Researcher: The surface this nanobody covers on L-rhamnose mutarotase from Clostridia is a helical stretch and an adjoining long loop, with nonpolar patches among charged side chains.

The target sequence is: MERVAFRLKLRPGKKEEYKKMHDEIWPEMLAVLAEAKISNYTIWCSGDDLFGYYEVPDRNHSNRVLASSPVIARWNEVMANIYYPDIDPETGTVREMELMFKYNLTE

The starting nanobody is: QVQLQESGGGLVQPGGSLRLSCAASGFTFSLYIMGWFRQAPGKEREFVAASVSSVRYTNYADSVKGRFTISTDNAKNTVYLQMNSLNSGDTAVYYCAAQSILVGVPLSEELANYWGQGTQVTVSS

Folding the sequences together gives this model.
Amino acid sequence: MERVAFRLKLRPGKKEEYKKMHDEIWPEMLAVLAEAKISNYTIWCSGDDLFGYYEVPDRNHSNRVLASSPVIARWNEVMANIYYPDIDPETGTVREMELMFKYNLTE
Amino acid sequence: QVQLQESGGGLVQPGGSLRLSCAASGFTFSLYIMGWFRQAPGKEREFVAASVSSVRYTNYADSVKGRFTISTDNAKNTVYLQMNSLNSGDTAVYYCAAQSILVGVPLSEELANYWGQGTQVTVSS
Repeated sequence: MERVAFRLKLRPGKKEEYKKMHDEIWPEMLAVLAEAKISNYTIWCSGDDLFGYYEVPDRNHSNRVLASSPVIARWNEVMANIYYPDIDPETGTVREMELMFKYNLTE
Repeated sequence: QVQLQESGGGLVQPGGSLRLSCAASGFTFSLYIMGWFRQAPGKEREFVAASVSSVRYTNYADSVKGRFTISTDNAKNTVYLQMNSLNSGDTAVYYCAAQSILVGVPLSEELANYWGQGTQVTVSS
């Protein structure tokens, strides 16, 4: 099981809109997450900072599903006015966080 | 309606220079890693260079480091490849590509969302 933690930034004043978009998430978005075999996906907010966590059996598979999905592409375009990625200048991609501790996880 | 349009290819002498352009439309430019791949006759398509318009991220294939420079003009949604000190090994069709920065991995042929049609670069005396 691979574990992914990442950071995003809310645009100013967009927290409630961000929450609403996820409370009313498109059914086809849920289908893409299932196809990618993403589980235990949570997103947390503090101020304008967003922190996401999810689990996948095979990150190469999940990356292929997400990259090829027109549903994901549409979602990202809609969400561009609500948040922006916290870009890691060393990798040019969304900033991921290092796992520092785990307890009682099946592996 | 997503379009990546390459231009600037052509015939050039060894040691010469060319500048390729890729105009992008139909997507939010800042959400993508922009980059270049190339395919020589009878070879697999290979990575050349990548950049992200919102940060100072660039990455280059070893074979082009020091000779090629990737850059972007965010106002024009355009990515450039400045190619200097060209040699016969640089002869190829050059393709512009875009990959979501949200995928969390560097630009790759497998994960790129969008591709241009390619522009031919030929280095011969």

How do they meet?

Modeller: The structures and all effects on binding are computed predictions, not measurements. Numbering runs sequentially along each chain, without an antibody scheme. In the binder's CDR1, Thr28 hydrogen-bonds to target Glu77. CDR2 lies against the target loop from Ile87 to Gly92. CDR3 spans both regions, pairing its backbone with target Val94 and forming a salt bridge from Glu110 to target Arg64.

Researcher: True or false: a binder with arginine in place of Phe27 would outperform the starting design.

Modeller: False, it is predicted to underperform. The phenylalanine only grazes target Glu77, whereas arginine forms a salt bridge with it. However, binder Thr28 loses its hydrogen bonds to that glutamate, and binder Leu31 leaves target Pro85. The new charge pair seems to displace more useful interactions, and Phe27 stays.

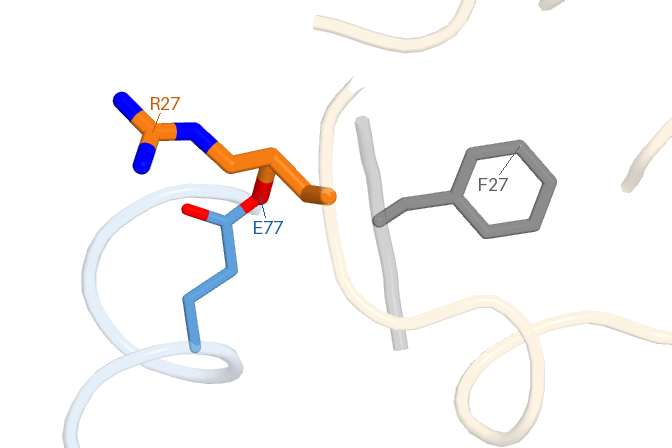
Arginine in place of Phe27 beside target Glu77, with the old side chain gray, the new one orange and the target blue. Only one of the repeated predictions is pictured each time, with dashes for its possible hydrogen bonds; some don't hold up in repeat predictions, and the text doesn't count them.

Researcher: Is binding worse or better with glutamine in place of Asn113?

Modeller: Better, in the prediction, so it carries forward. This CDR3 residue trades a hydrogen bond to the backbone of target Ala67 for packing against Ser68. Binder Leu31 also gains target Glu77, and binder Leu102 gains target Val94. The longer amide may let the interface settle more comfortably.

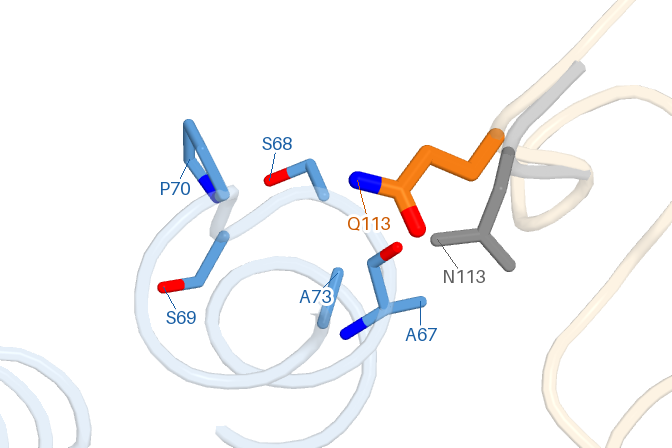
Glutamine in place of Asn113, with target Ala67, Ser68 and Ser69.

Researcher: What happens to binding with leucine in place of Val103?

Modeller: It is predicted to improve, and the leucine is kept. This CDR3 position retains target Asn63 and Ala67, adds Leu66, and makes a backbone hydrogen bond to Arg59. An extra carbon plausibly helps it reach nonpolar surface on the helix, although contacts also come and go elsewhere.

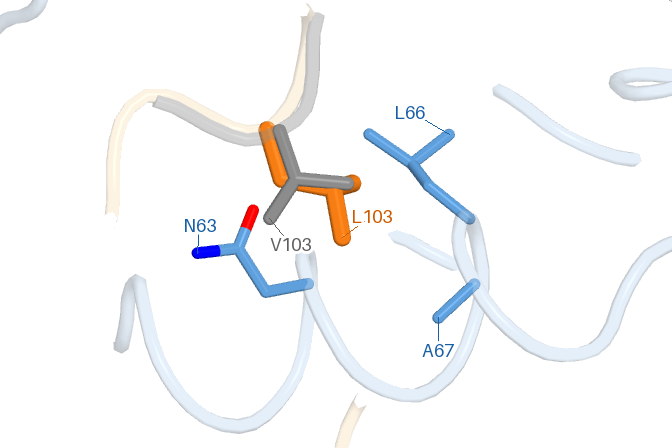
Leucine in place of Val103, with target Asn63, Leu66 and Ala67.

Researcher: Does threonine in place of Val105 make this a weaker binder?

Modeller: No, predicted binding is about unchanged. Either side chain at this CDR3 position only skims target Asn63 and Thr93, so the added hydroxyl appears to have little to engage. The valine stays.

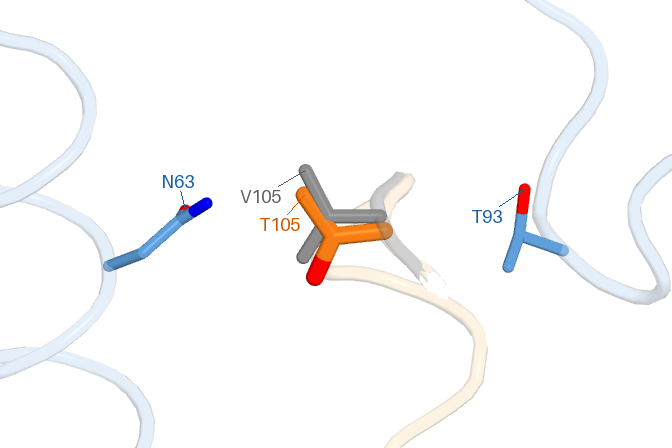
Threonine in place of Val105, with target Asn63 and Thr93.

Researcher: True or false: the mutant with valine in place of Ile101 and tyrosine in place of Leu102 would outperform the best design so far.

Modeller: True, it is predicted to, and both CDR3 mutations carry forward. Val101 preserves the packing on target Pro85 and Ile87 and the backbone pairing with Val94. Tyr102 keeps target Asn76, Pro85 and Val94 while adding Leu8 and Tyr83. The ring's wider reach could explain the gain, but the mutations arrive together, so neither can take the credit alone.

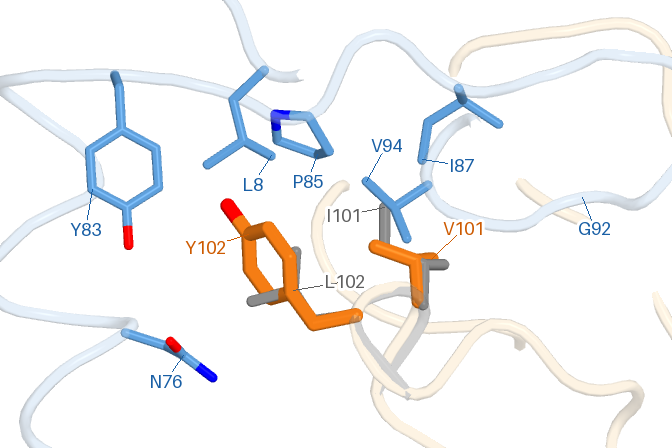
Valine in place of Ile101 and tyrosine in place of Leu102, with target Leu8, Asn76, Tyr83, Pro85, Ile87 and Val94.

Researcher: Is binding worse or better with tryptophan in place of Val101 and glycine in place of Leu103?

Modeller: Far worse, as modelled, and the binder shifts on the target. Tryptophan hydrogen-bonds through the backbone with target Asn76 but loses the pairing with Val94. Glycine gains a backbone hydrogen bond to target Tyr54 but has no side chain to cover the helix. Added bulk, lost packing or both could be responsible.

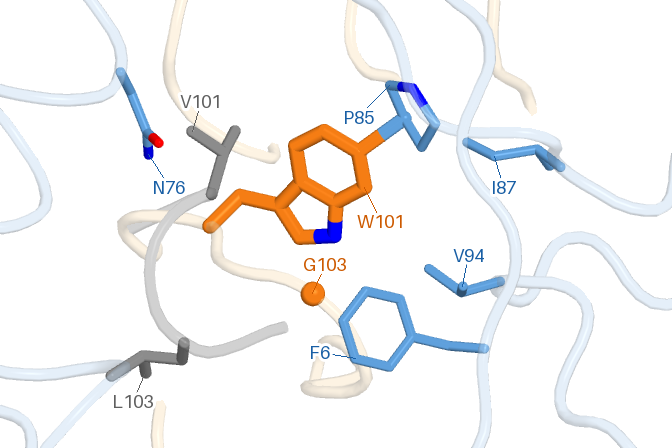
Tryptophan in place of Val101 and glycine in place of Leu103, with the old binder laid onto the new pose near target Asn76, Pro85 and Val94.

Researcher: What happens if we go with leucine in place of Tyr57?

Modeller: Very little; predicted binding is roughly unchanged, so tyrosine stays. Its ring in CDR2 lies along target Pro89 through Gly92, while leucine holds only Thr91. Those contacts may be worth little, or a new hydrogen bond from binder Gln113 to the backbone of target Ser69 may compensate.

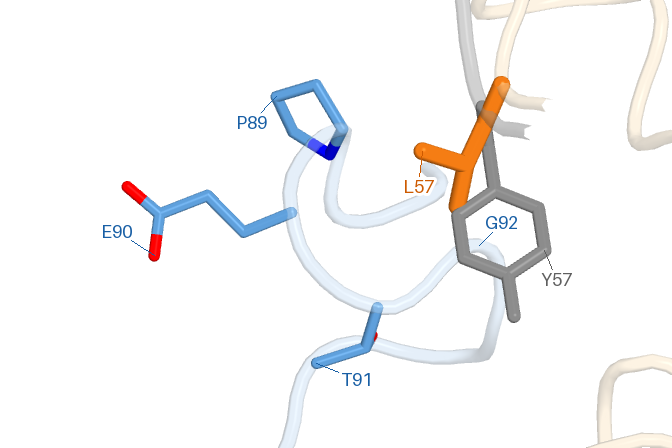
Leucine in place of Tyr57, with target Pro89 through Gly92.

Researcher: Does glutamine in place of Ile33 weaken the binder?

Modeller: Yes, it is predicted to be weaker. In the best design so far, this CDR1 isoleucine just brushes target Gly92 and Thr93, and glutamine finds no lasting partner. Among other rearrangements, binder Val101 loses target Ile87. Perhaps the nonpolar side chain supports the neighbouring binder loops.

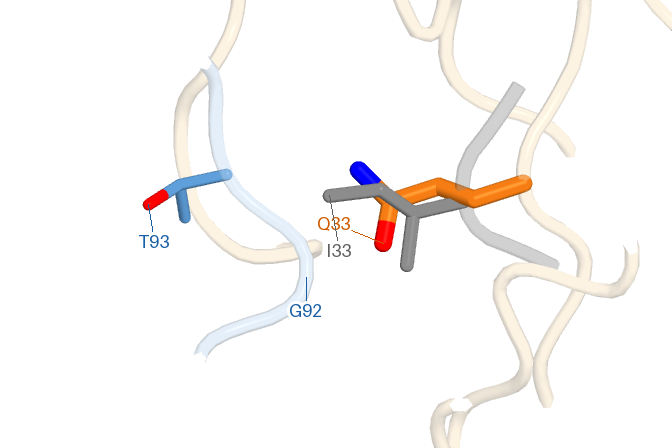
Glutamine in place of Ile33, with target Gly92 and Thr93.

Researcher: True or false: leucine in place of Tyr32 would beat the best design so far.

Modeller: False, it is expected to bind much more weakly. The CDR1 tyrosine makes only glancing contact with target Ala73 and Glu77, and leucine makes none that persists. The contacts do not explain so large a drop.

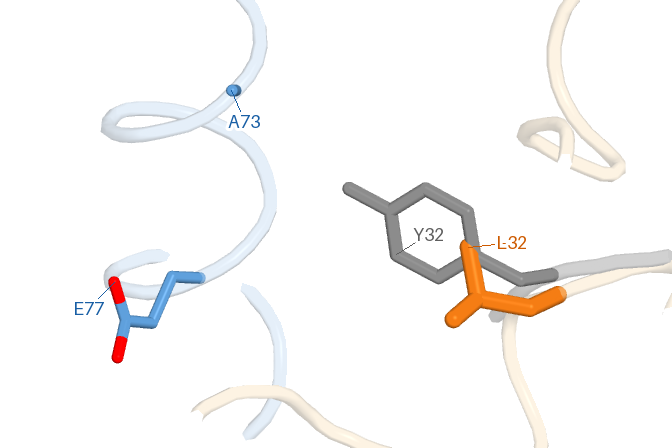
Leucine in place of Tyr32, with target Ala73 and Glu77.

Researcher: Is binding worse or better with phenylalanine in place of Tyr57?

Modeller: Neither; the prediction is about level, and tyrosine remains. Phenylalanine keeps target Glu90, Thr91 and Gly92 but lets go of Pro89. Together with the leucine mutant, this suggests that neither the hydroxyl nor the ring is essential here.

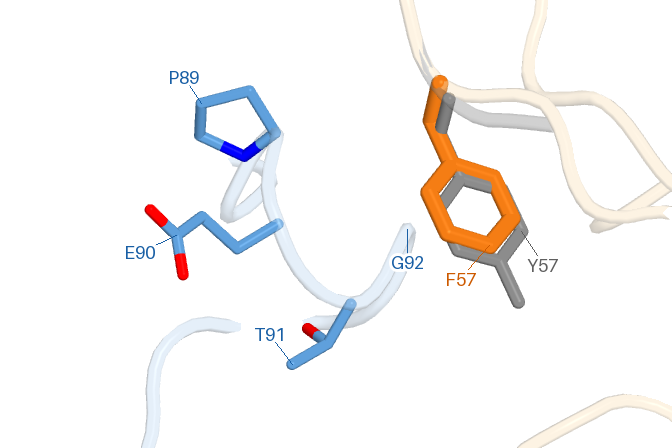
Phenylalanine in place of Tyr57, with target Pro89 through Gly92.

Researcher: What happens to binding with arginine in place of Ser100?

Modeller: It gets much weaker in the model. Serine lightly touches target Asn76, and arginine adds only faint contact with Leu66 and Ile72. Next door in CDR3, the backbone pairing with target Val94 passes from binder Val101 to Tyr102, and these two lose target Pro85 and Leu8 respectively. The long, charged side chain seems to push the loop out of register.

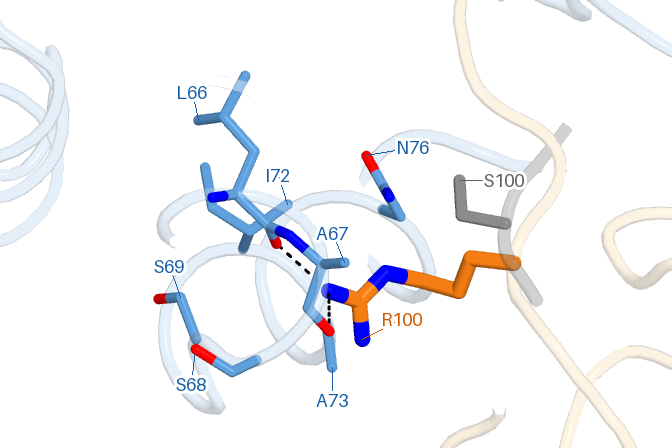
Arginine in place of Ser100, with target Leu66, Ile72 and Asn76.

Researcher: Does glutamine in place of Leu103 make a weaker binder?

Modeller: Yes, far weaker by prediction. The backbone hydrogen bond to target Arg59 survives, but the side chain leaves target Asn63, Leu66 and Ala67 for Val4, Phe6, Val94 and Glu96. The backbone pairing again slips to binder Tyr102. A nonpolar side chain against the helix probably helps anchor CDR3, which fits the valine and glycine results too.

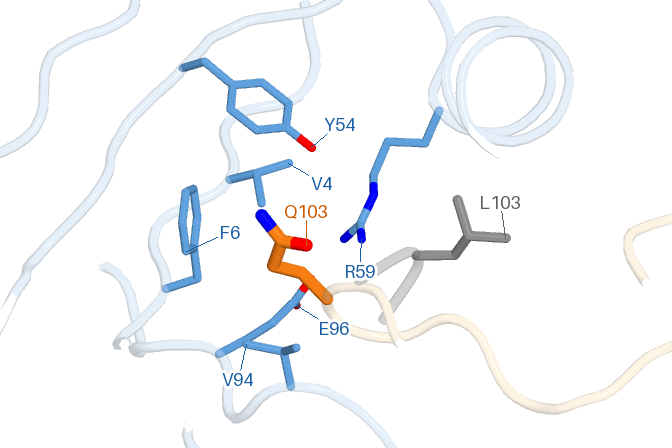
Glutamine in place of Leu103, with the old binder laid onto the new pose near target Val4, Phe6, Arg59, Val94 and Glu96.

Researcher: True or false: the mutant with valine in place of Leu31 and isoleucine in place of Val101 would outperform the best design so far.

Modeller: False, its computed binding is weaker. Val31 in CDR1 still meets target Pro85, and Ile101 even adds packing on target Thr93 and Val94. However, binder Tyr102 loses target Val94, and binder Leu111 loses target Ala67. Local gains may come at the neighbours' expense, though the two mutations' effects cannot be separated.

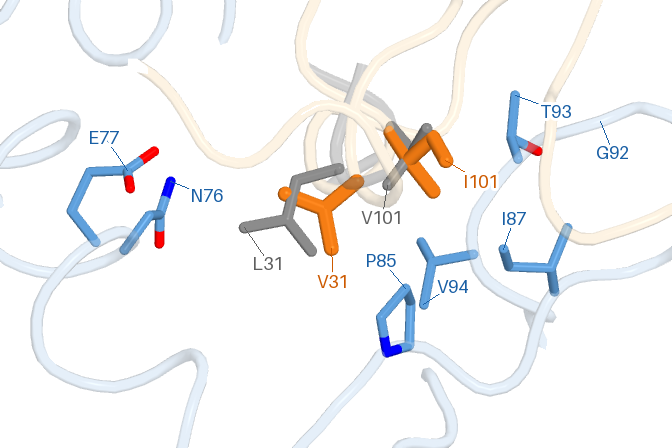
Valine in place of Leu31 and isoleucine in place of Val101, with target Pro85, Ile87, Thr93 and Val94.

Researcher: Is binding worse or better with isoleucine in place of Val101 and threonine in place of Leu111?

Modeller: Much worse, the prediction says. Threonine, shorter and more polar, keeps target Asn63 and Ala67 but loses Arg64. Ile101 still rests on target Pro85 and Ile87 but lacks the backbone pairing with Val94, and binder Thr28 loses its hydrogen bonds to target Glu77. The disturbance spreads beyond CDR3, and neither mutation can be singled out.

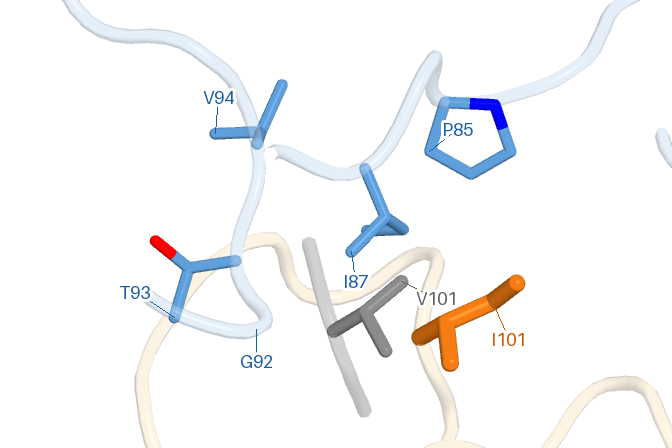
Isoleucine in place of Val101, with target Pro85, Ile87 and Val94.

Researcher: What happens if we go with leucine in place of Val52?

Modeller: Predicted binding gets weaker. This CDR2 residue keeps target Gly92 and adds Ile87, while binder Tyr57 loses target Pro89. The larger side chain may sit awkwardly against the loop, but the contacts give no clear cause.

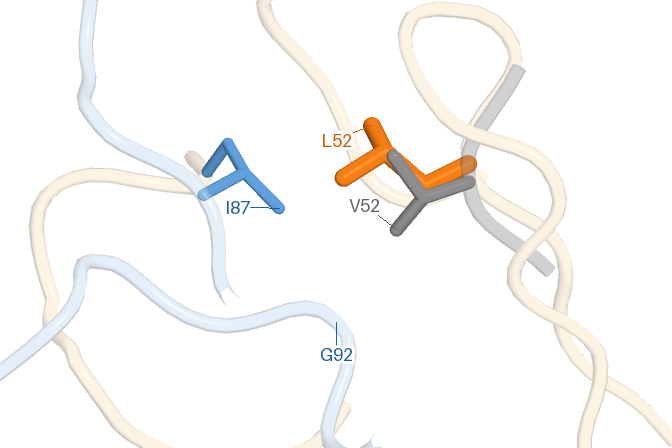
Leucine in place of Val52, with target Ile87 and Gly92.

Researcher: Do phenylalanine in place of Gly104 and alanine in place of Leu111 weaken the binder?

Modeller: Yes, by a large predicted margin. Phenylalanine reaches target Val4, Phe6 and Val94, where glycine makes hardly any contact, but binder Leu103 loses target Arg59 and Asn63. Alanine gives up leucine's packing on target Asn63 and Arg64 and scarcely reaches Ala67. Either mutation could loosen CDR3 from the helix.

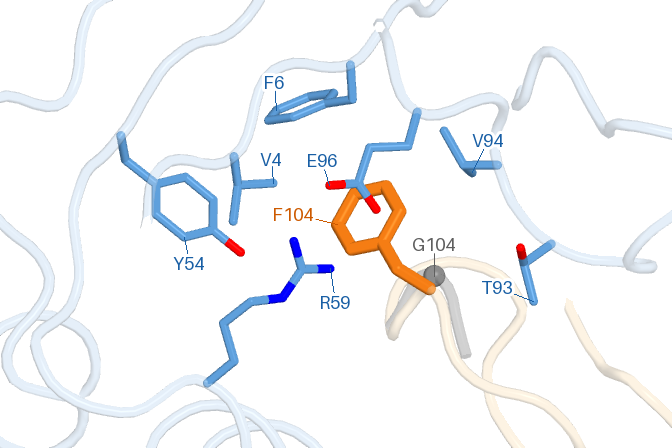
Phenylalanine in place of Gly104, with target Val4, Phe6, Arg59 and Val94.

Researcher: True or false: isoleucine in place of Gln113 would outperform the best design so far.

Modeller: False, it is predicted to fall far short. By now the glutamine only skirts target Ala67 through Pro70 and Ala73. Isoleucine settles against target Ser68, and binder Tyr32 gains a hydrogen bond to target Glu77, but binder Leu31 and Val101 both lose target Pro85. A branched, nonpolar side chain may suit this partly polar edge less well than a flexible amide.

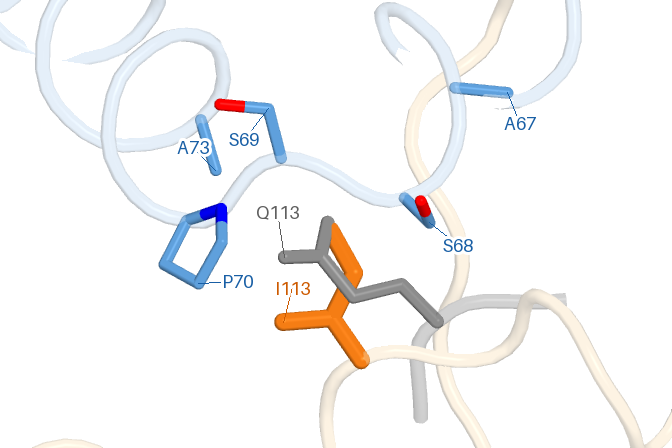
Isoleucine in place of Gln113, with target Ala67 through Pro70 and Ala73.

Researcher: Which design comes out best overall?

Modeller: The one with valine in place of Ile101, tyrosine in place of Leu102, leucine in place of Val103 and glutamine in place of Asn113. It is predicted to bind far better than the start, with a confidently modelled interface.

Its sequence is: QVQLQESGGGLVQPGGSLRLSCAASGFTFSLYIMGWFRQAPGKEREFVAASVSSVRYTNYADSVKGRFTISTDNAKNTVYLQMNSLNSGDTAVYYCAAQSVYLGVPLSEELAQYWGQGTQVTVSS

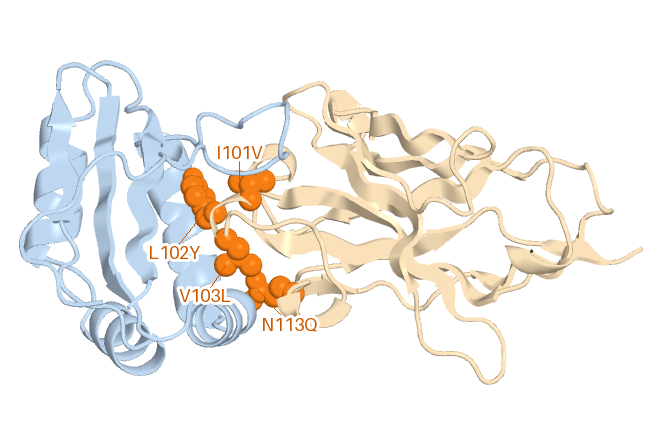
The whole final complex, with the target pale blue, the binder pale orange and the side chains that differ from the start as orange spheres.

Researcher: What does this target want from a binder?

Modeller: The predictions favor an interface carried mainly by CDR3. That means a compact Val101 pairing its backbone with target Val94, together with an aromatic Tyr102 reaching target Leu8, Tyr83 and Pro85. Binder leucines at 103 and 111 cover the helix around target Asn63 and Ala67, while the acidic Glu110 meets target Arg64. In support, binder Thr28 hydrogen-bonds to target Glu77, and the binder's nonpolar Leu31, Val52 and Val55 rest on the long loop. Binder position 57 tolerates leucine or phenylalanine, 105 tolerates threonine, and 113 does best with glutamine among those tried.

On the binder, the predictions disfavor arginine at 27 or 100, glutamine at 33 or 103, leucine at 32 or 52, and isoleucine at 113. Extra bulk at 101 or 104 and smaller residues at 111 also look risky, though that evidence comes from paired mutations. Above all, they favor added packing that leaves the existing backbone pairing and helix contacts in place.